Q: The target is a DUF768 domain-containing protein from Rhizobiaceae, possibly one domain of it: MAKTDWPKEPLTSETMKMLDRILREWCAEQDCEPSSEAAIVQAKALIDWFEFGVRDEAELARLLRDELTTKQS

The starting binder is an antibody Fv: VH: EVQLQQSGPELVKPGASVKMSCKASGYTFTDHDMHWVKQKPGQGLEWIGYIDPEDGKTKYNEKFKGKATLTSDKSSSTAYMELSSLASEDSAVYYCAREEYLFGRFYWGQGTLVTVSA VL: NIMMTQSPSSLAVSAGEKVTMSCKSSQSLLSDIANINLLAWYQQKPGQSPKLLIYWASYRASGVPDRFTGSGSGTDFTLTISSVQAEDLAVYYCHQQYDGTTFGGGTKLEIK

Co-folded model of the target and the binder:
């Protein structure tokens, strides 16, 4: 699943709801709109992590927050 | 299940106003912007504007400023659009659509047909 | 405001044929930071609400058959149907959310 030579799977309706919830909660914490550049970057990162194989909601949410914190230090 | 149930068809006379509704269920109403889109018979989709149900903030397509008024009621999870000074060019199907955070995708209601007839 | 122009306005093909349709924006829809294009394609069958086919120019939505392919970048985008089926009878709209919200005028696909 993580290799570039494997087909991408389309996101299921359930997966889209889960990722949308994660992004909404992140945007609320950051006080940003879904159309903002920051939110768009996070949306792409979230989908990339899911396609890489990360499926757990809590882990995906943590990864979004870790990436921001890590880059600041 | 996310559902957007729109009010029934309206037959109105020129110069009148109409107020239509979009009742949301299956999600937290205040968490997502509600958009409105016009479609004249046999024609394309035209964005009207949105409302943020959390604080009532709106944004309008300039073409529809003064024509459309967007409101919402948190307690009933219902968004509203009022069209004023109706003319024949206002005859159309009007959709409400919930914007998802992921890429801003629209989840659409079934549409409300408005017919302006002399 | 970003203008969206679709062409052709309509076309008719036989089942099994390849179809391409164009969407052009008056300014770039590419997010420099995310390196993605904020362009979607919607399918609207007669009497139905629009249904998402493609997001970010080239990503297929869930349940969308492999015959639908989105491509392009910046200002020029294409929706391709590799082997048209009878059920593909619809109007196809492009949709940008780079700045505000704009739909293209639509391309009507008919099956001979």
């Amino acid at each position: 699943m993580a290799k570039t030579d494997w087909p991408k799977e389309p996101l299921t309706s359930e997966t889209m709801k889960m990722l949308d919830r994660i992004l909404r909660e992140w945007c609320a914490e950051q006080d940003c709109e879904p159309s903002s550049e920051a939110a768009i970057v996070q949306a792409k990162a979230l989908i990339d992590w899911f396609e890489f194989g990360v499926r757990d909601e809590a882990e995906l949410a943590r990864l979004l927050r870790d990436e921001l914190t890590t880059k600041q230090s | 299940e996310v559902q957007l149930q729109q009010s029934g068809p309206e037959l109105v006379k020129p110069g009148a106003s109409v107020k239509m509704s979009c009742k949301a269920s299956g999600y937290t109403f205040t968490d997502h912007d509600m958009h409105w889109v016009k479609q004249k018979p046999g024609q394309g989709l035209e964005w009207i504007g949105y409302i943020d149900p959390e604080d009532g903030k709106t944004k309008y397509n300039e073409k529809f400023k003064g024509k459309a008024t967007l409101t919402s009621d948190k307690s009933s999870s219902t968004a509203y659009m009022e069209l004023s000074s109706l003319a024949s060019e206002d005859s159309a199907v009007y959709y409400c659509a919930r914007e998802e955070y992921l890429f801003g995708r629209f989840y659409w209601g079934q549409g409300t047909l408005v017919t302006v007839s002399a | 405001n970003i203008m969206m122009t679709q062409s052709p306005s309509s076309l008719a093909v036989s089942a099994g044929e390849k179809v391409t349709m164009s969407c052009k924006s008056s300014q770039s829809l590419l997010s420099d930071i995310a390196n993605i294009n904020l362009l979607a394609w919607y399918q609207q069958k007669p009497g139905q609400s629009p249904k998402l086919l493609i997001y970010w120019a080239s990503y297929r939505a869930s349940g969308v058959p492999d015959r639908f392919t989105g491509s392009g970048s910046g200002t020029d985008f294409t929706l391709t149907i590799s082997s048209v089926q009878a059920e593909d009878l619809a109007v196809y709209y492009c949709h940008q959310q780079y700045d505000g919200t704009t739909f293209g005028g639509g391309t009507k696909l008919e099956i001979k």

Where does it sit?

A: On a mostly helical surface, where hydrophobic Met16, Leu19, Ile40 and Ile47 lie among charged Asp20, Arg24, Glu37 and Lys44, beside a loop around Pro10. Binder residues are marked HC (heavy chain) or LC (light chain) and numbered sequentially along each chain; unmarked residues are the target's. Every structure and binding change here is a computed prediction, not an observation.

Q: LC Ser62, in CDR-L2, touches Thr12 and hydrogen-bonds to the Leu11 backbone. If we introduce S62D, should we expect improvement?

A: Yes, improvement is expected, and this mutant becomes the incumbent. The aspartate keeps Thr12 and trades the Leu11 bond for bonds to Ser13's backbone and side chain. A carboxylate probably suits these donors at the start of a helix.

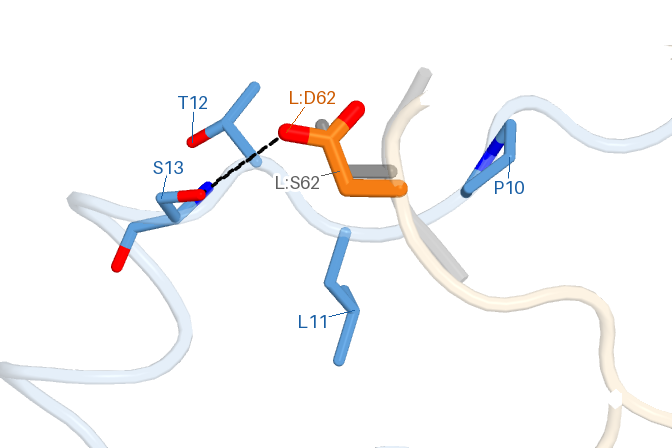
LC S62D near Leu11, Thr12 and Ser13, with the old side chain gray, the new one orange and target residues blue. These views use one predicted model apiece and draw its polar contacts as dashes; the text counts only contacts that most of the models share.

Q: LC Tyr59, also in CDR-L2, grazes Lys44. How does Y59L alter the interaction?

A: It is predicted to weaken. Leucine makes no lasting contact, and LC Arg60 loses Pro10, so the tyrosine may help position its neighbour.

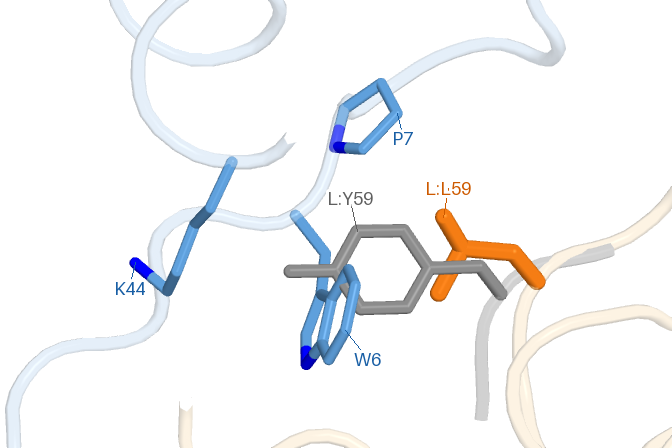
LC Y59L with Trp6, Pro7 and Lys44.

Q: HC Tyr101, in CDR-H3, lies against Leu23, Arg24, Cys27 and Pro34, its backbone bonded to Asp20. If I introduce Y101I, does binding go down?

A: Yes, predicted binding drops. HC Glu100 gains contact with Asp20, but the isoleucine has no stable partner, apparently failing to replace the ring's contacts in this setting.

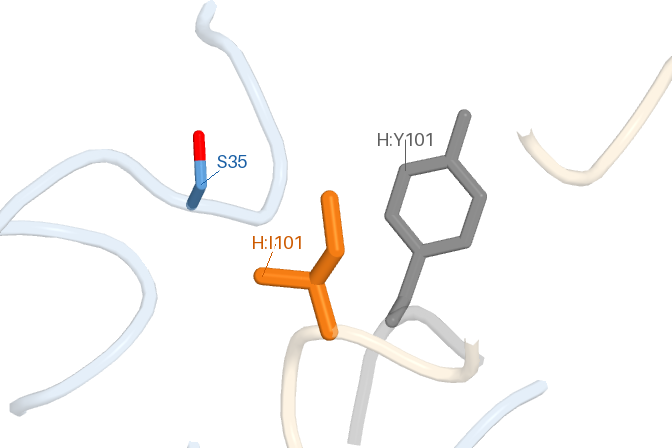
HC Y101I near Ser35, with the old binder laid onto the new pose.

Q: LC Ile33, in CDR-L1, touches Glu37 and Val41. Does I33K raise, lower or preserve binding?

A: It raises predicted binding, giving a new incumbent. Lysine gives up Val41 but stays against Glu37, whose negative charge plausibly favors it.

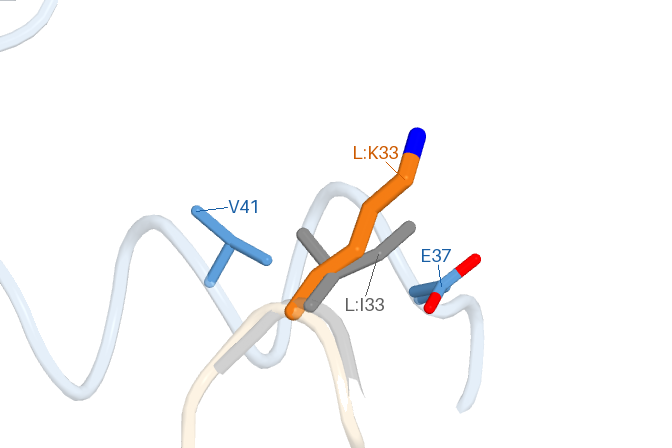
LC I33K with Glu37 and Val41.

Q: Nearby LC Ser31 now only brushes Glu37 and Ile40. Before I order S31Y, does it hurt?

A: Yes, binding is expected to suffer. The ring settles against both residues, while LC Ala34 shifts from Ile40 to Lys44. That rearrangement may offset the added contact.

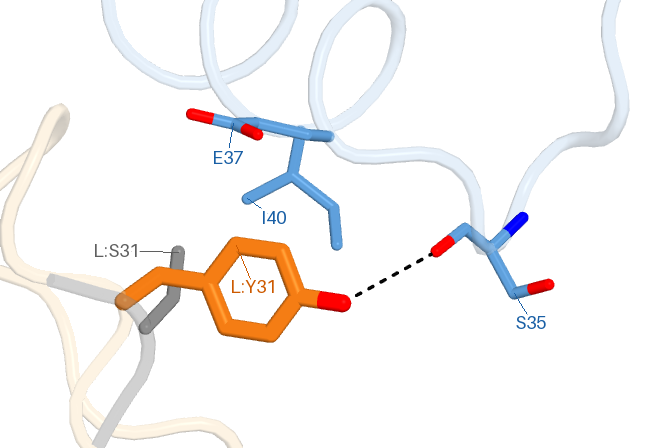
LC S31Y with Ser35, Glu37 and Ile40.

Q: LC Ala34 rests on Ile40 and Val41. Should we expect A34K to help?

A: No, expect a steep decline. The mutant has no reliable placement on the target. A long cation may fit poorly against this hydrophobic pair, close to Lys44.

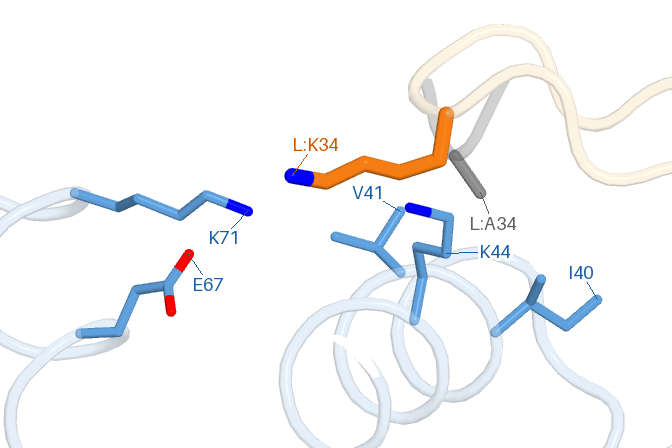
LC A34K with Ile40, Val41 and Lys44.

Q: HC Asp31 in CDR-H1 salt-bridges Arg24, HC Glu100 skims Asp20, and LC Arg60 touches Pro10. What do HC D31I, HC E100Q and LC R60K do together?

A: They greatly diminish the predicted interaction. The isoleucine touches Arg24 without a salt bridge, the glutamine meets Asp20, and the lysine hardly reaches Pro10. HC Leu102 also loses Met16, Ile47 and its backbone bond to Asp20. These losses probably matter, but no single substitution can be blamed.

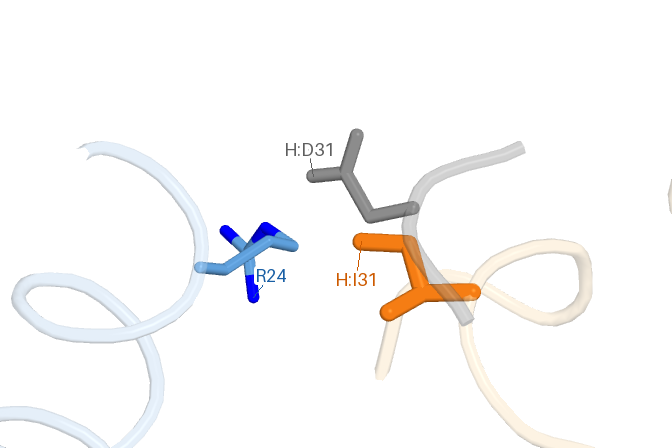
HC D31I with Arg24.

Q: HC Tyr101 contacts Asp20, Arg24, Cys27 and Pro34, HC Phe103 touches Met16, and LC Ser31 brushes Glu37 and Ile40. With HC Y101I, HC F103I and LC S31Y, does binding go down?

A: No, predicted binding goes up, and this becomes the incumbent. HC Ile101 retains the backbone bond to Asp20 and nestles against Leu23, Arg24 and Pro34. HC Ile103 keeps Met16, and LC Tyr31 covers Glu37 and Ile40, while LC Ala34 and LC Leu38 leave Ile40. LC Ala34 gains Lys44, LC Tyr55 gains Met16, and LC Arg60 bonds to the Lys8 backbone. Two of these substitutions fared worse alone, so context seems to matter; F103I is never isolated.

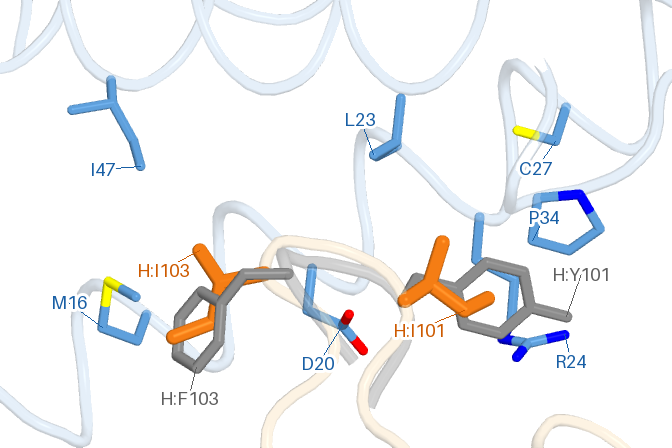
HC Y101I and F103I with Met16, Asp20, Leu23, Arg24 and Pro34.

Q: LC Asp99, in CDR-L3, has no lasting target contact. Does D99Y raise, lower or preserve binding?

A: It lowers predicted binding sharply. Tyrosine makes no contact either, and LC Arg60 loses its Lys8 bond. The contacts do not explain so large a fall.

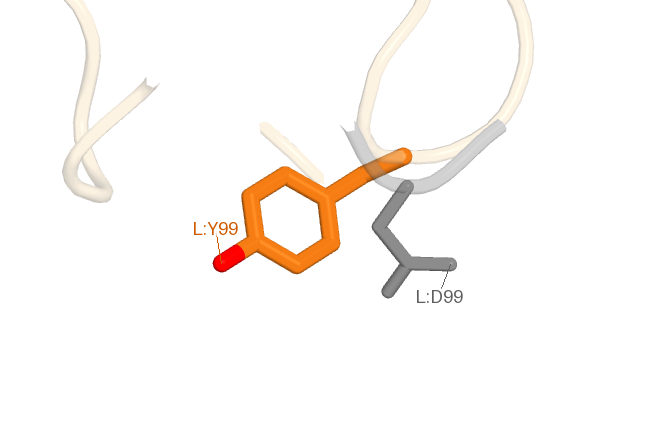
LC D99Y, with no target residue close enough to draw.

Q: HC Glu100 sits by like-charged Asp20, HC Ile101 by Leu23, Arg24 and Pro34, and HC Leu102 among Met16, Leu19, Asp20, Ala43 and Ile47. Would ordering HC E100H, I101W and L102R together hurt?

A: Yes, predicted binding suffers badly, and no convincing complex emerges. Arginine in leucine's largely hydrophobic pocket is a plausible cause, though not separable from the others.

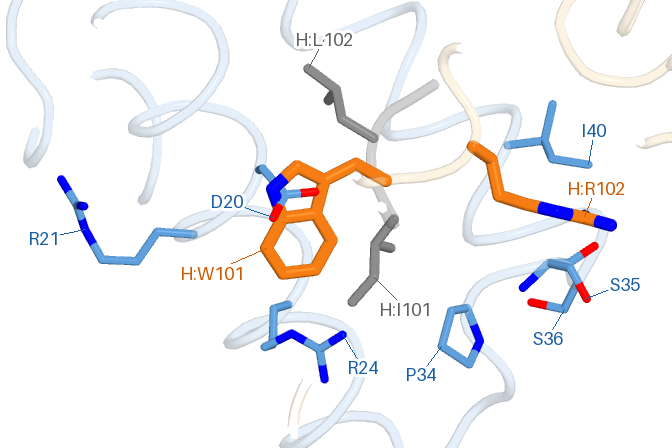
HC I101W and L102R near Asp20, Arg24 and Ile40, with the mutant laid onto the earlier design's pose.

Q: LC Tyr59 now lightly touches Lys44, Ile47 and Glu51. Should Y59H improve the binder?

A: No, expect a large decline. Histidine holds no target contact, and LC Arg60 loses its Lys8 bond. As with leucine, this suggests that tyrosine supports the loop.

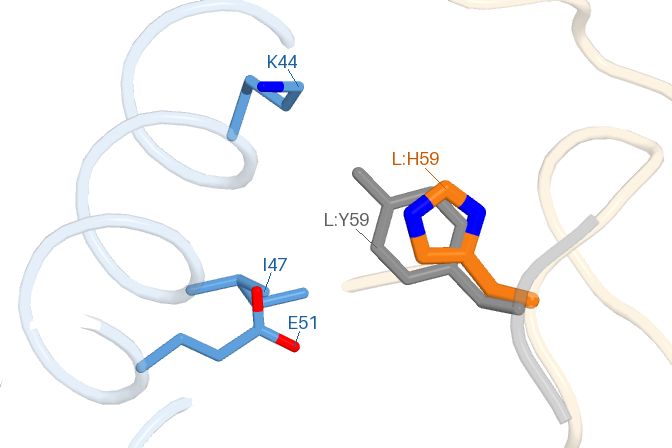
LC Y59H with Lys44, Ile47 and Glu51.

Q: HC Glu100 and HC Ile101 both meet Asp20, the latter also Arg24, while LC Asp62 holds Thr12 and Ser13. How do HC E100R, HC I101R and LC D62E alter the interaction?

A: It is predicted to be much weaker, with no dependable pose. Two arginines might crowd the site or repel Arg24, but the contacts cannot say.

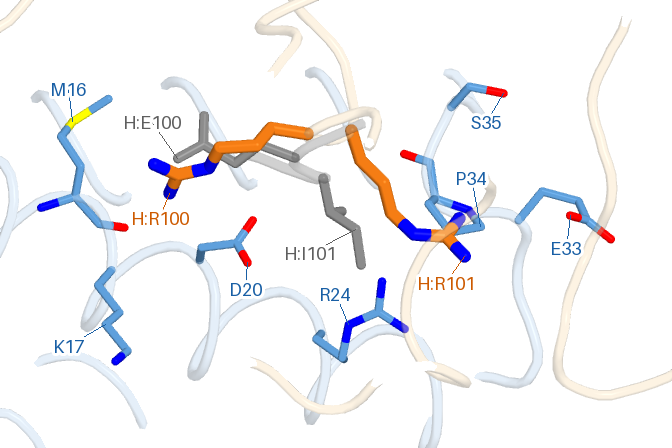
HC I101R and E100R near Asp20, Arg24 and Pro34, with the mutant laid onto the earlier design's pose.

Q: LC Ala34 now touches Val41 and Lys44. If I introduce A34S, does binding go down?

A: No, predicted binding holds steady, and the incumbent stays. Serine keeps only Val41. CDR-L1 gains backbone-mediated bonds with Ser35 and Glu37, but LC Lys33 loses its Glu37 salt bridge, and contacts with Met16 and Lys8 lapse. The changes may cancel, and a small residue seems tolerated.

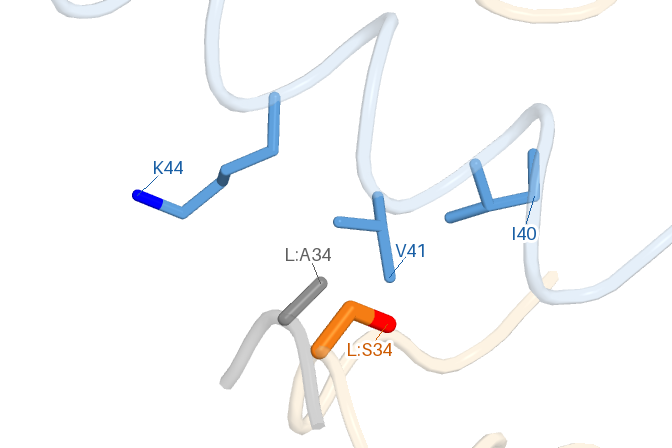
LC A34S with Ile40, Val41 and Lys44.

Q: LC Tyr98, in CDR-L3, makes no stable target contact. Does Y98R raise, lower or preserve binding?

A: It preserves predicted binding and is not carried forward. LC Lys33 packs less against Glu37, but the arginine stays clear of the target, which may explain the tolerance.

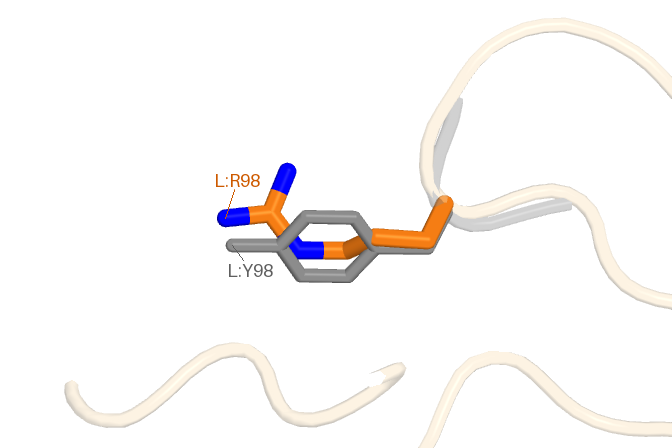
LC Y98R, with no target residue within drawing range.

Q: HC Glu100 touches Asp20, HC Ile103 touches Met16, and LC Asp62 bonds to Ser13. Before I order HC E100L, HC I103P and LC D62E together, do they hurt?

A: Yes, binding is expected to suffer greatly. The glutamate keeps the Ser13 bonds, but the leucine loses contact and the proline only grazes Ile40. HC Leu102 stops packing against Asp20 and Ile47, and LC Tyr55 leaves Met16. Distortion of CDR-H3 is a possible cause.

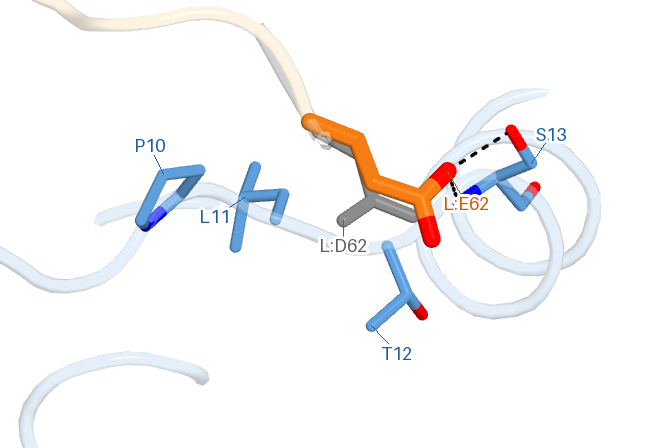
LC D62E with Leu11, Thr12 and Ser13.

Q: HC Leu102 fits among Met16, Leu19, Asp20, Ala43 and Ile47. Should we expect L102F to improve things?

A: No, expect a marked decline. The ring adds Leu23 and Leu46, but the binder shifts, losing LC Tyr55's Met16 contact, LC Arg60's Lys8 bond and one LC Asp62 bond to Ser13. Extra bulk seems to unseat the light chain.

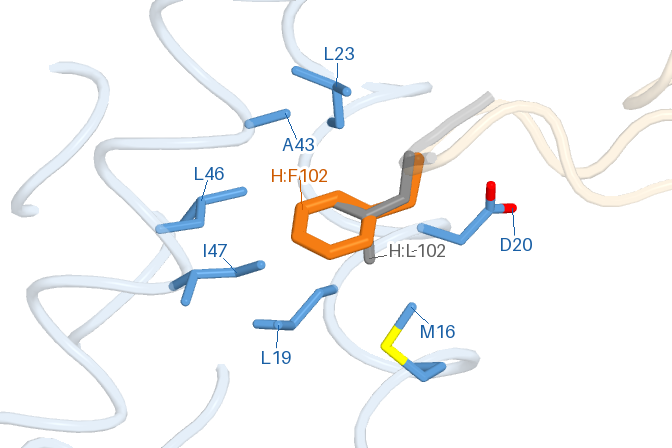
HC L102F with Met16, Leu19, Leu23, Ala43, Leu46 and Ile47.

Q: HC His32 skims Asp20 and Arg24, HC Glu100 touches Asp20, and framework LC Tyr55 touches Met16. What do HC H32Y, HC E100A and LC Y55I do together?

A: They severely diminish the predicted interaction. No trustworthy pose results, so the contacts offer no explanation.

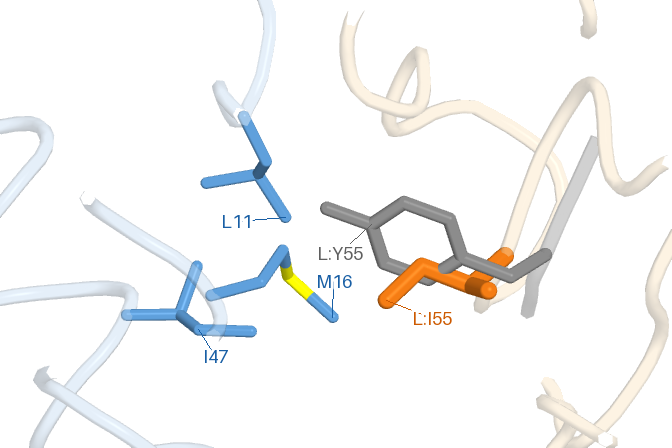
LC Y55I with Leu11, Met16 and Ile47.

Q: HC Gly26, in CDR-H1, just reaches Lys17. With G26T, does binding go down?

A: No, it is expected to hold steady, and the incumbent stays. Threonine makes no lasting contact, suggesting a peripheral position.

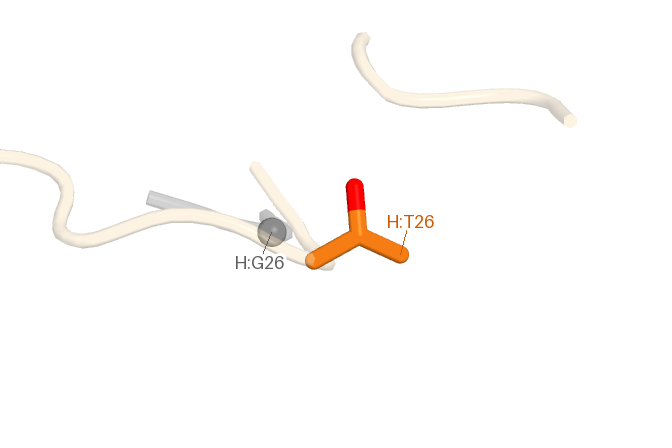
HC G26T, with no target residue near enough to show.

Q: Which design is best overall?

A: The one carrying HC Y101I and F103I with LC S31Y, I33K and S62D. It is predicted to bind far better than the start, with moderate confidence in its interface: VH: EVQLQQSGPELVKPGASVKMSCKASGYTFTDHDMHWVKQKPGQGLEWIGYIDPEDGKTKYNEKFKGKATLTSDKSSSTAYMELSSLASEDSAVYYCAREEILIGRFYWGQGTLVTVSA VL: NIMMTQSPSSLAVSAGEKVTMSCKSSQSLLYDKANINLLAWYQQKPGQSPKLLIYWASYRADGVPDRFTGSGSGTDFTLTISSVQAEDLAVYYCHQQYDGTTFGGGTKLEIK

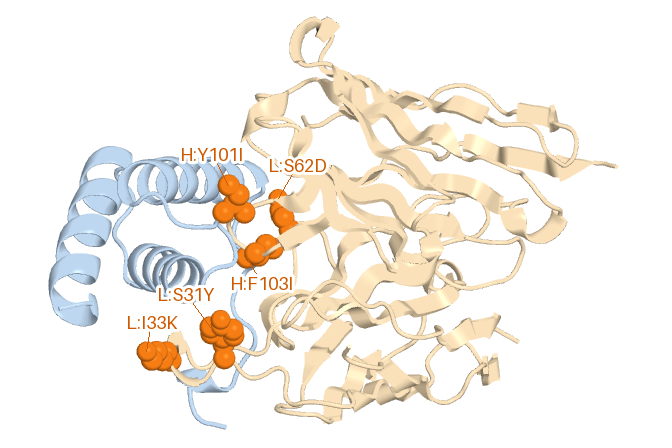
The final complex, with the target pale blue, the binder pale orange and side chains that differ from the start as orange spheres.

Q: What does this target want from a binder?

A: The predictions favor leucine at HC 102, in the pocket of Met16, Leu19, Ala43 and Ile47, with CDR-H3 backbone bonds to Asp20. Isoleucines at HC 101 and 103 and tyrosine at LC 31 are favored as a set. LC Ile36 and LC Trp56 supply hydrophobic cover from Ile40 to Ile47. At the edges, the predictions favor lysine at LC 33 facing Glu37, aspartate at LC 62 facing Ser13, and a small residue at LC 34.

They disfavor extra bulk at HC 102, lysine at LC 34, and replacing LC Tyr59 or LC Asp99, however little those two touch the target. HC Glu100 is safest kept despite its like charge with Asp20: every mutant changing it fares far worse, though always alongside other substitutions.